User: The target is a DUF7739 domain-containing protein from Streptomyces, possibly just one domain of it.

Target sequence: MGWTISHGTPTGAPTTRSYNWIGTVAENLANALTSRDWALLRPVFNRGSGDPFDISPDGARTTAALLRQAAESGLMTPETAKDARLLADAADRAATVGHLWQWS

Starting nanobody, numbered sequentially: QVQLVESGGGLVQVGGSLRLSCVVSGSVSNILWMGWYRQAPGKRREMVADISVTNLTIYAGSVKGRFTISRDNAKKTSYLQMNNVKPEDTGVYYCRLEAGGEYWGQGTQVTVSS

Modelled complex:
Amino acid sequence: MGWTISHGTPTGAPTTRSYNWIGTVAENLANALTSRDWALLRPVFNRGSGDPFDISPDGARTTAALLRQAAESGLMTPETAKDARLLADAADRAATVGHLWQWS
Amino acid sequence: QVQLVESGGGLVQVGGSLRLSCVVSGSVSNILWMGWYRQAPGKRREMVADISVTNLTIYAGSVKGRFTISRDNAKKTSYLQMNNVKPEDTGVYYCRLEAGGEYWGQGTQVTVSS
């Protein structure tokens, strides 16, 4: 069970990630970010349901910035820092083309 | 001590528009998220839209391109603009905020009729 993450087109190169993979990244983000910054990301990464959702292009840009901040902190494991950068890249692609960043 | 007052609910025809408002009163600061959730009879309450203090917005896939959430931080108010409404949008809409804790309004009924 997991998320399919894309930016709204069939050719947008969707990525599938398990709930466990997302959960591990979320745990590292929570440890790497201030309480306030984590609270701003928590509804994306720790939702408690698998219901599909979309993030606006501006929201995707903001999310990418926080992901990179966490990845650069030195407080994430090397693997989860790389994972956070992959997600940040995907969010930035959605923002750049002006598409919704979709999790389904 | 903290009160969320929803307004703007009611009856709307399929394809029509409706604007919901939620005004927060009482002693609350640092409102990180303001959102709208809905519940149809026999279903779980679901997120419709959420907006952060930094204008990060999240929408349920089911309202894609039809609903817009916004907030006015000075007025402690969130708005949900509902356009091109469909029968499946019928339900009780609840205002929610996160500000060091979770707060909910009492809900406002939205009914979409043909």

Nothing here has been made or tested; all structures and binding effects are computed predictions.

In the first trial, what does L32→F/T57→G do to the nanobody?

Expert: Predicted affinity decreases. In the starting design, L32 in CDR1 rests against target R36, and T57 in CDR2 hydrogen-bonds to target S56. The variant cannot be placed reliably, so its contacts are unknown, and the starting design remains the incumbent.

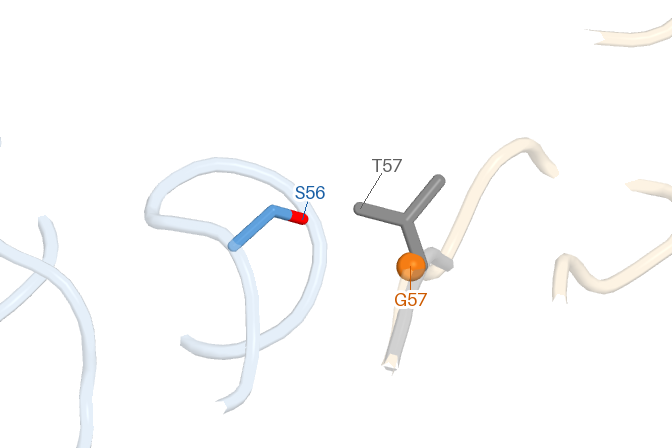
T57→G beside target S56, with the old side chain gray, the new one orange and target residues blue. The close-ups each come from a single predicted structure, whose polar contacts are dashed; the discussion ignores those that don't recur across predictions.

User: What about S52→R/I58→F, both in CDR2?

Expert: The pair is predicted to be very harmful. Binder S52 only grazes target L40, while I58 sits against target P43 and F53. Two larger side chains may crowd this surface, but the variant's pose is too uncertain to tell.

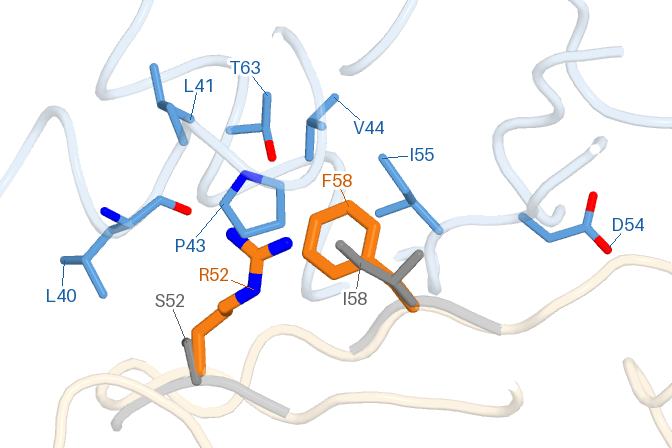
S52→R/I58→F laid onto the incumbent's pose, near target L40, P43, V44 and I55.

User: How does L32→A/Y59→M fare?

Expert: It is expected to reduce affinity. Alanine shortens the side chain that meets target R36, and methionine replaces a CDR2 tyrosine whose backbone pairs with target D54. No dependable pose emerges to show which matters.

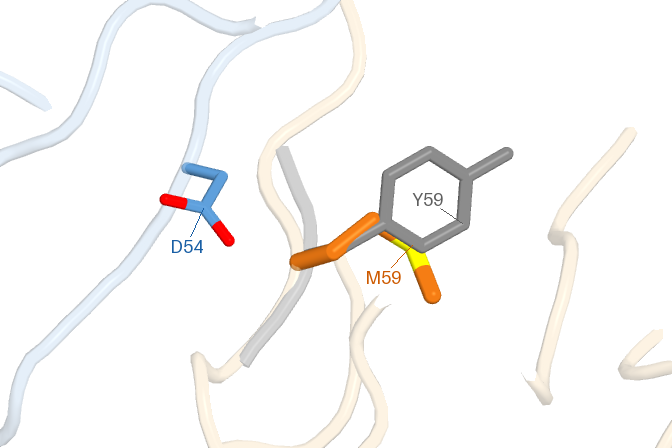
Y59→M beside target D54.

User: And L32→Y/Y59→D at those same positions?

Expert: Predicted affinity decreases here too. Tyrosine adds bulk by target R36, and aspartate could bring a repelling charge near target D54. These are only possibilities, since the binding geometry is unresolved.

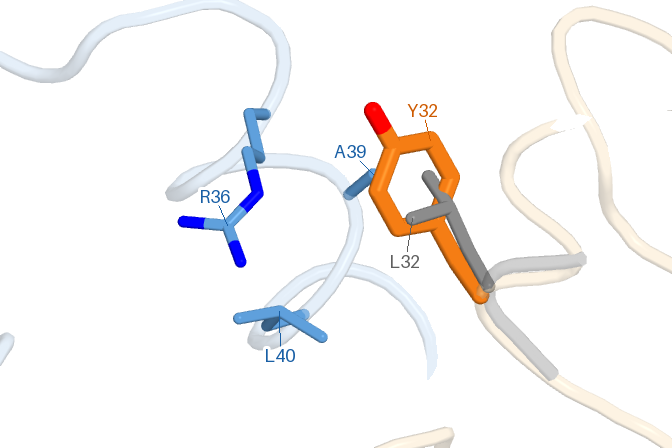
L32→Y near target R36, A39 and L40.

User: What happens with L32→Y/T57→Y?

Expert: This is predicted to be harmful. Large rings replace the leucine at target R36 and the threonine bonded to target S56, and again the placement is unreliable. The starting design is still the incumbent.

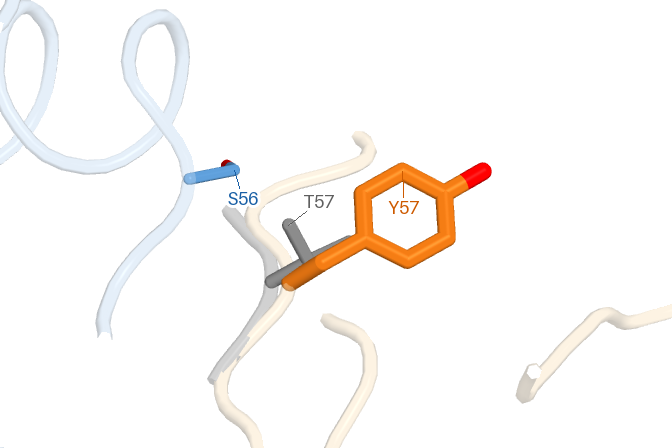
T57→Y beside target S56.

User: Next is T54→D/T57→M. What follows?

Expert: Predicted affinity increases, making this the incumbent. In CDR2, binder T54 only brushes target T62, whereas aspartate also lightly touches target R36 and L40. M57 retains backbone hydrogen bonding to target S56 and lays its side chain against it. Either that packing or an acid near R36 could account for the gain.

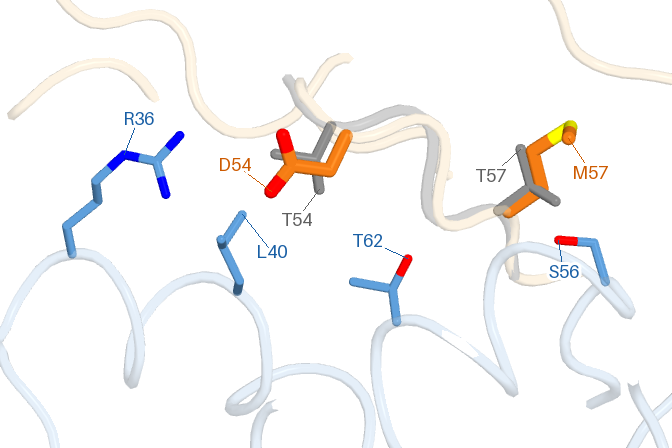
T54→D/T57→M with target R36, L40, S56 and T62.

User: What does M57→Q do by itself?

Expert: It is predicted to be helpful, and Q57 is carried forward. Glutamine makes the same hydrogen bonds and packing with target S56 as methionine, so the contacts don't explain the gain. A long, neutral amide may simply suit this polar spot.

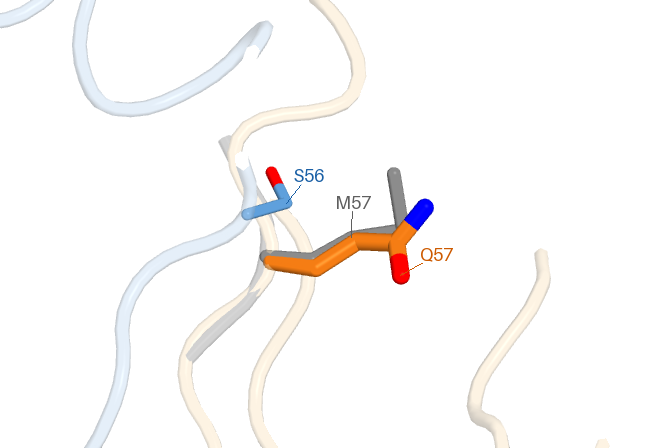
M57→Q beside target S56.

User: How about N55→I/R96→Q?

Expert: Together they are expected to reduce affinity. Binder N55 in CDR2 skims target S56, D58 and G59; isoleucine presses against D58, and binder L32 gains contact with target L40. Position 96 in CDR3 has no lasting target contact either way. Covering an acid with a hydrophobic group may be costly, though neither substitution is isolated.

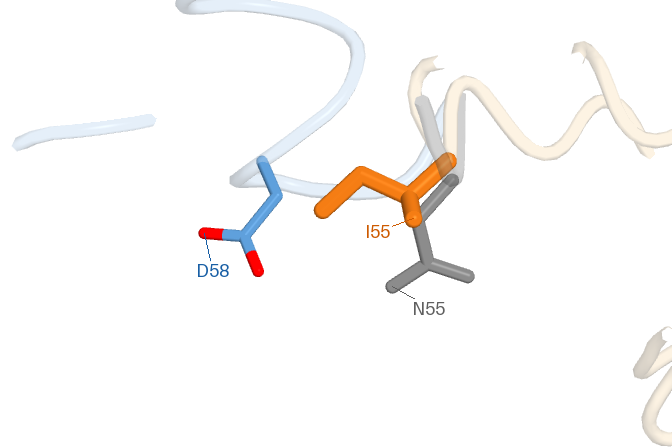
N55→I beside target D58.

User: What comes of N30→D/Y59→L?

Expert: The pair is expected to enhance affinity and joins the incumbent. N30 in CDR1 has no stable partner, but aspartate forms a salt bridge with target R36. L59 keeps the backbone bond to target D54, and binder L32 picks up target L40. The salt bridge is a plausible source of the gain, although leucine may contribute.

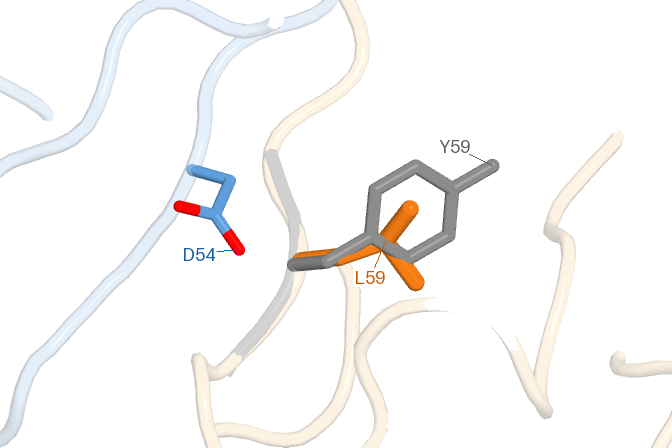
Y59→L beside target D54.

User: And D30→N/Q57→E?

Expert: Predicted affinity decreases. Reverting position 30 removes the salt bridge to target R36. E57 keeps the backbone pairing with target S56 but loses a further hydrogen bond to it, and adds negative charge near the acidic target D54 and D58. Both substitutions could be costly.

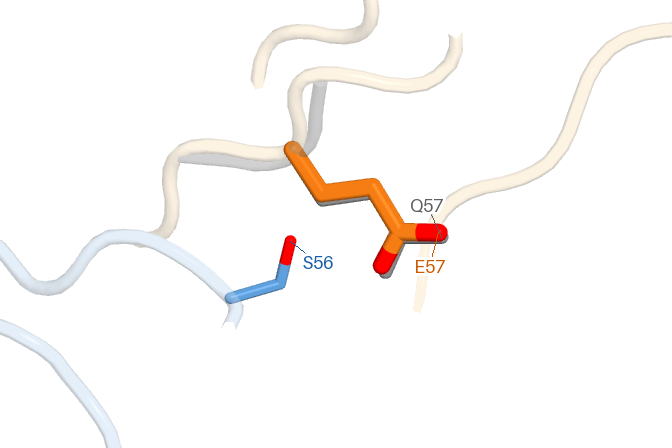
Q57→E beside target S56.

User: What is the effect of I58→F/L59→F?

Expert: Predicted affinity decreases sharply. Yet F58 adds target V44 and I55 to isoleucine's contacts with P43 and F53, F59 keeps the backbone bond to target D54, and binder L56 reaches target T62. More contact need not mean a better fit. Both trials containing F58 fare very poorly, suggesting the ring is too large here, though it never appears alone.

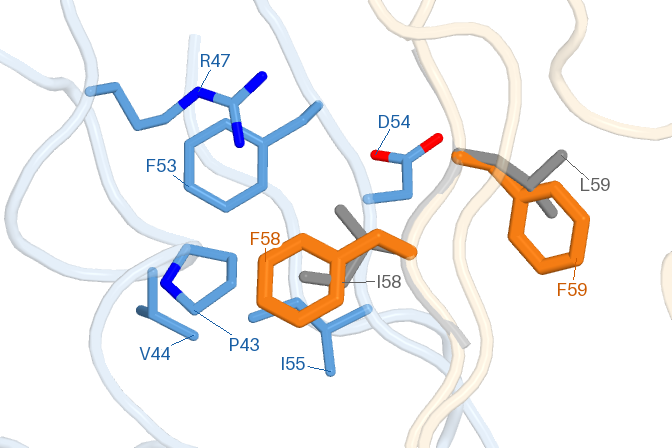
I58→F/L59→F among target P43, V44, R47, F53, D54 and I55.

User: How does Q57→N/E98→K compare with the incumbent?

Expert: It is predicted to be harmful. Binder E98 in CDR3 forms a salt bridge with target R42; lysine loses it and may be repelled. The shorter N57 still pairs with target S56 through the backbone and touches it, but gives up a hydrogen bond. A new contact between binder K64 and target D54 apparently does not compensate.

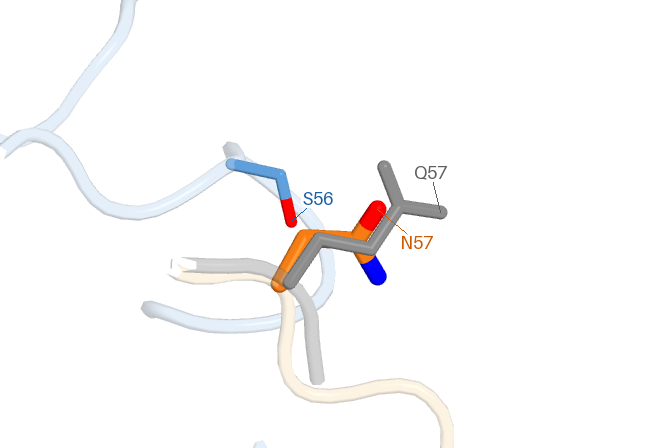
Q57→N beside target S56.

User: What about L59→Y/E98→D?

Expert: This is predicted to be harmless, leaving affinity about level and the incumbent in place. Y59 preserves the backbone bond to target D54, D98 preserves the salt bridge to target R42, and binder Q57 settles against target S56. Tolerance of tyrosine hints that D30 drove the earlier gain from N30→D/Y59→L.

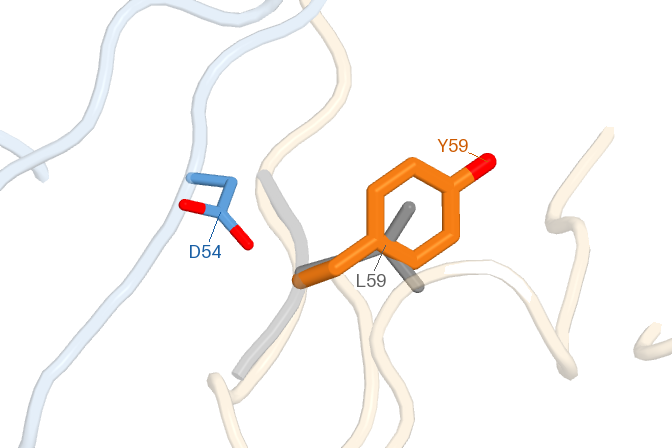
L59→Y beside target D54.

User: What do D54→G/N55→S do in CDR2?

Expert: They are expected to reduce affinity greatly. Glycine loses binder D54's faint contact with target L40, while serine grazes target S56 much as asparagine does. Such small differences don't explain the drop. The loop may become too flexible, or miss the negative charge.

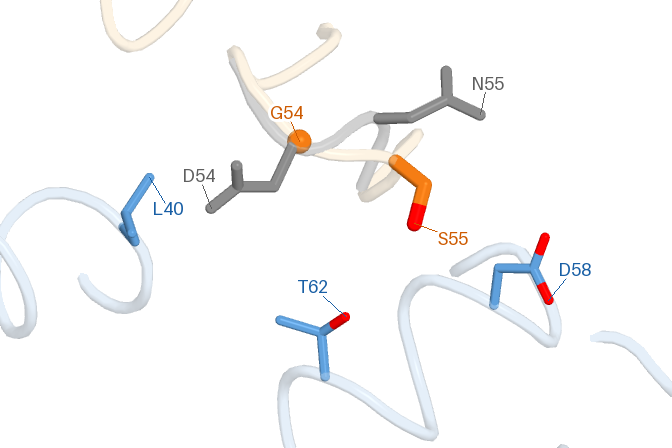
D54→G/N55→S near target L40, D58 and T62.

User: And S52→A/E98→W?

Expert: Predicted affinity increases, and both substitutions enter the incumbent. A52 brushes target L40 just as serine does. W98 gives up the salt bridge and instead lies against target A39 and R42, while binder L32 also reaches A39. A broad ring can cover alanine and arginine's long side chain, which may outweigh an exposed ion pair, though A52's share is unknown.

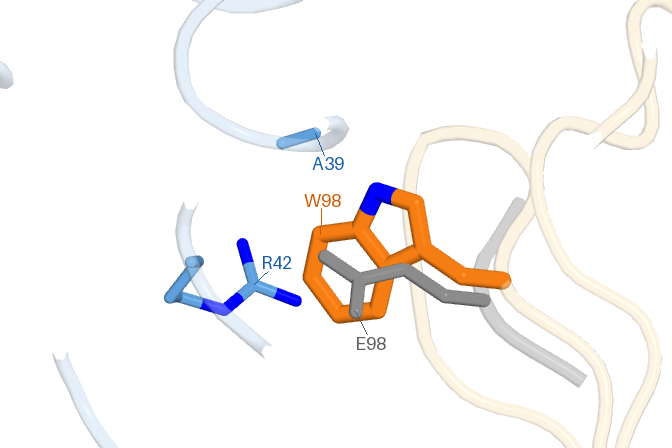
E98→W beside target A39 and R42.

User: What does L32→Y do alone?

Expert: It is predicted to be strongly harmful. Leucine contacts target R36, A39 and L40; tyrosine loses L40, and the salt bridge from binder D30 to R36 disappears. Binder N55 gains a hydrogen bond to target S56 and contact with target D58, without making up the loss. The ring probably fits this helix poorly and disturbs its neighbors.

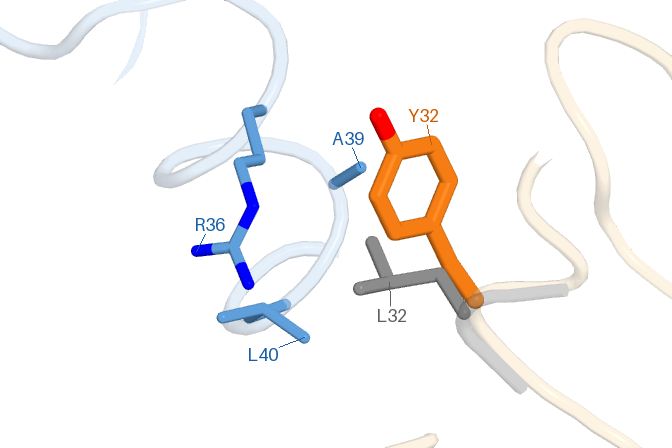
L32→Y against target R36, A39 and L40.

User: What happens with D30→I/L32→R?

Expert: Predicted affinity decreases steeply. Isoleucine cannot form the salt bridge to target R36, and arginine puts a positive charge where leucine meets R36, A39 and L40. Repulsion is plausible, but the variant has no trustworthy pose to confirm it.

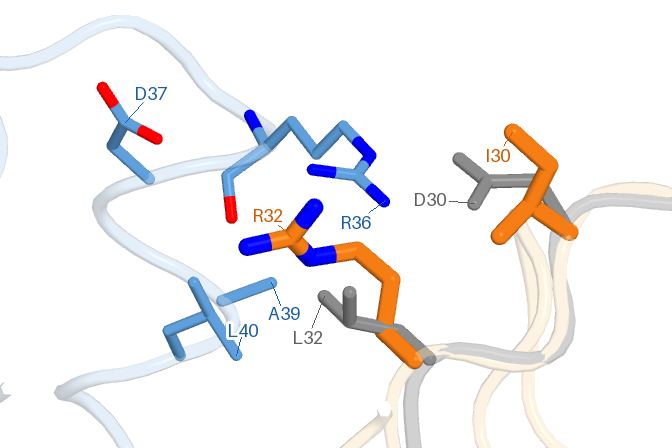
D30→I/L32→R laid onto the incumbent's pose, near target R36, D37, A39 and L40.

User: Which design is best overall?

Expert: The one carrying N30→D/S52→A/T54→D/T57→Q/Y59→L/E98→W. Its predicted affinity is far higher than the starting design's, and its interface is modelled with confidence.

Final sequence: QVQLVESGGGLVQVGGSLRLSCVVSGSVSDILWMGWYRQAPGKRREMVADIAVDNLQILAGSVKGRFTISRDNAKKTSYLQMNNVKPEDTGVYYCRLWAGGEYWGQGTQVTVSS

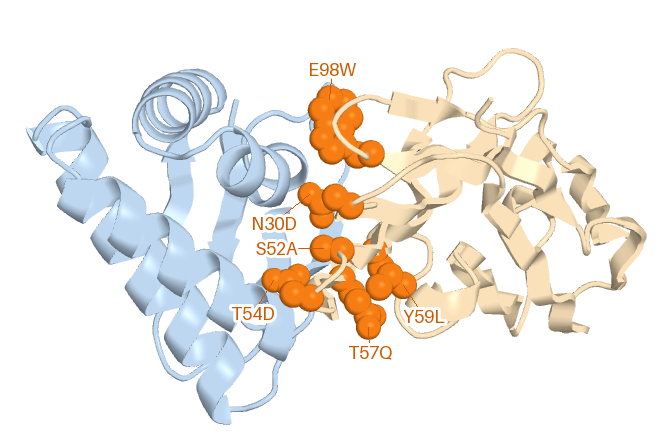
The final complex, with the target pale blue, the binder pale orange and side chains that differ from the start as orange spheres.

User: What does this target want from a binder?

Expert: Along the target helix bearing R36 to P43, the predictions favor hydrophobic cover with an acid beside R36. Binder D30 supplies the salt bridge, L32 meets R36, A39 and L40, and W98 covers A39 and R42, where an acid is a workable alternative. Binder W33, never varied, hydrogen-bonds to the backbone of A39 and rests against L40 and P43.

The other anchor is backbone pairing, from binder Q57, L59 and G61 to target S56, D54 and P52 respectively. Glutamine is the favored side chain at 57, while 59 appears to accept leucine or tyrosine. Binder I58 fits against target P43 and F53, supported by binder L56 on target G59 and T62 and binder K64 on target L100. The predictions also favor keeping binder 52 small and retaining binder D54 and N55.

They argue most directly against replacing binder L32 with tyrosine, and no other replacement there succeeds. From paired substitutions, and so less certainly, they discourage phenylalanine at 58, arginine at 52, glycine at 54, lysine at 98 and losing the acid at 30. Like charges remain close between binder E46 and target D51, and between binder R96 and target R42, but no trial shows that relieving them improves predicted affinity.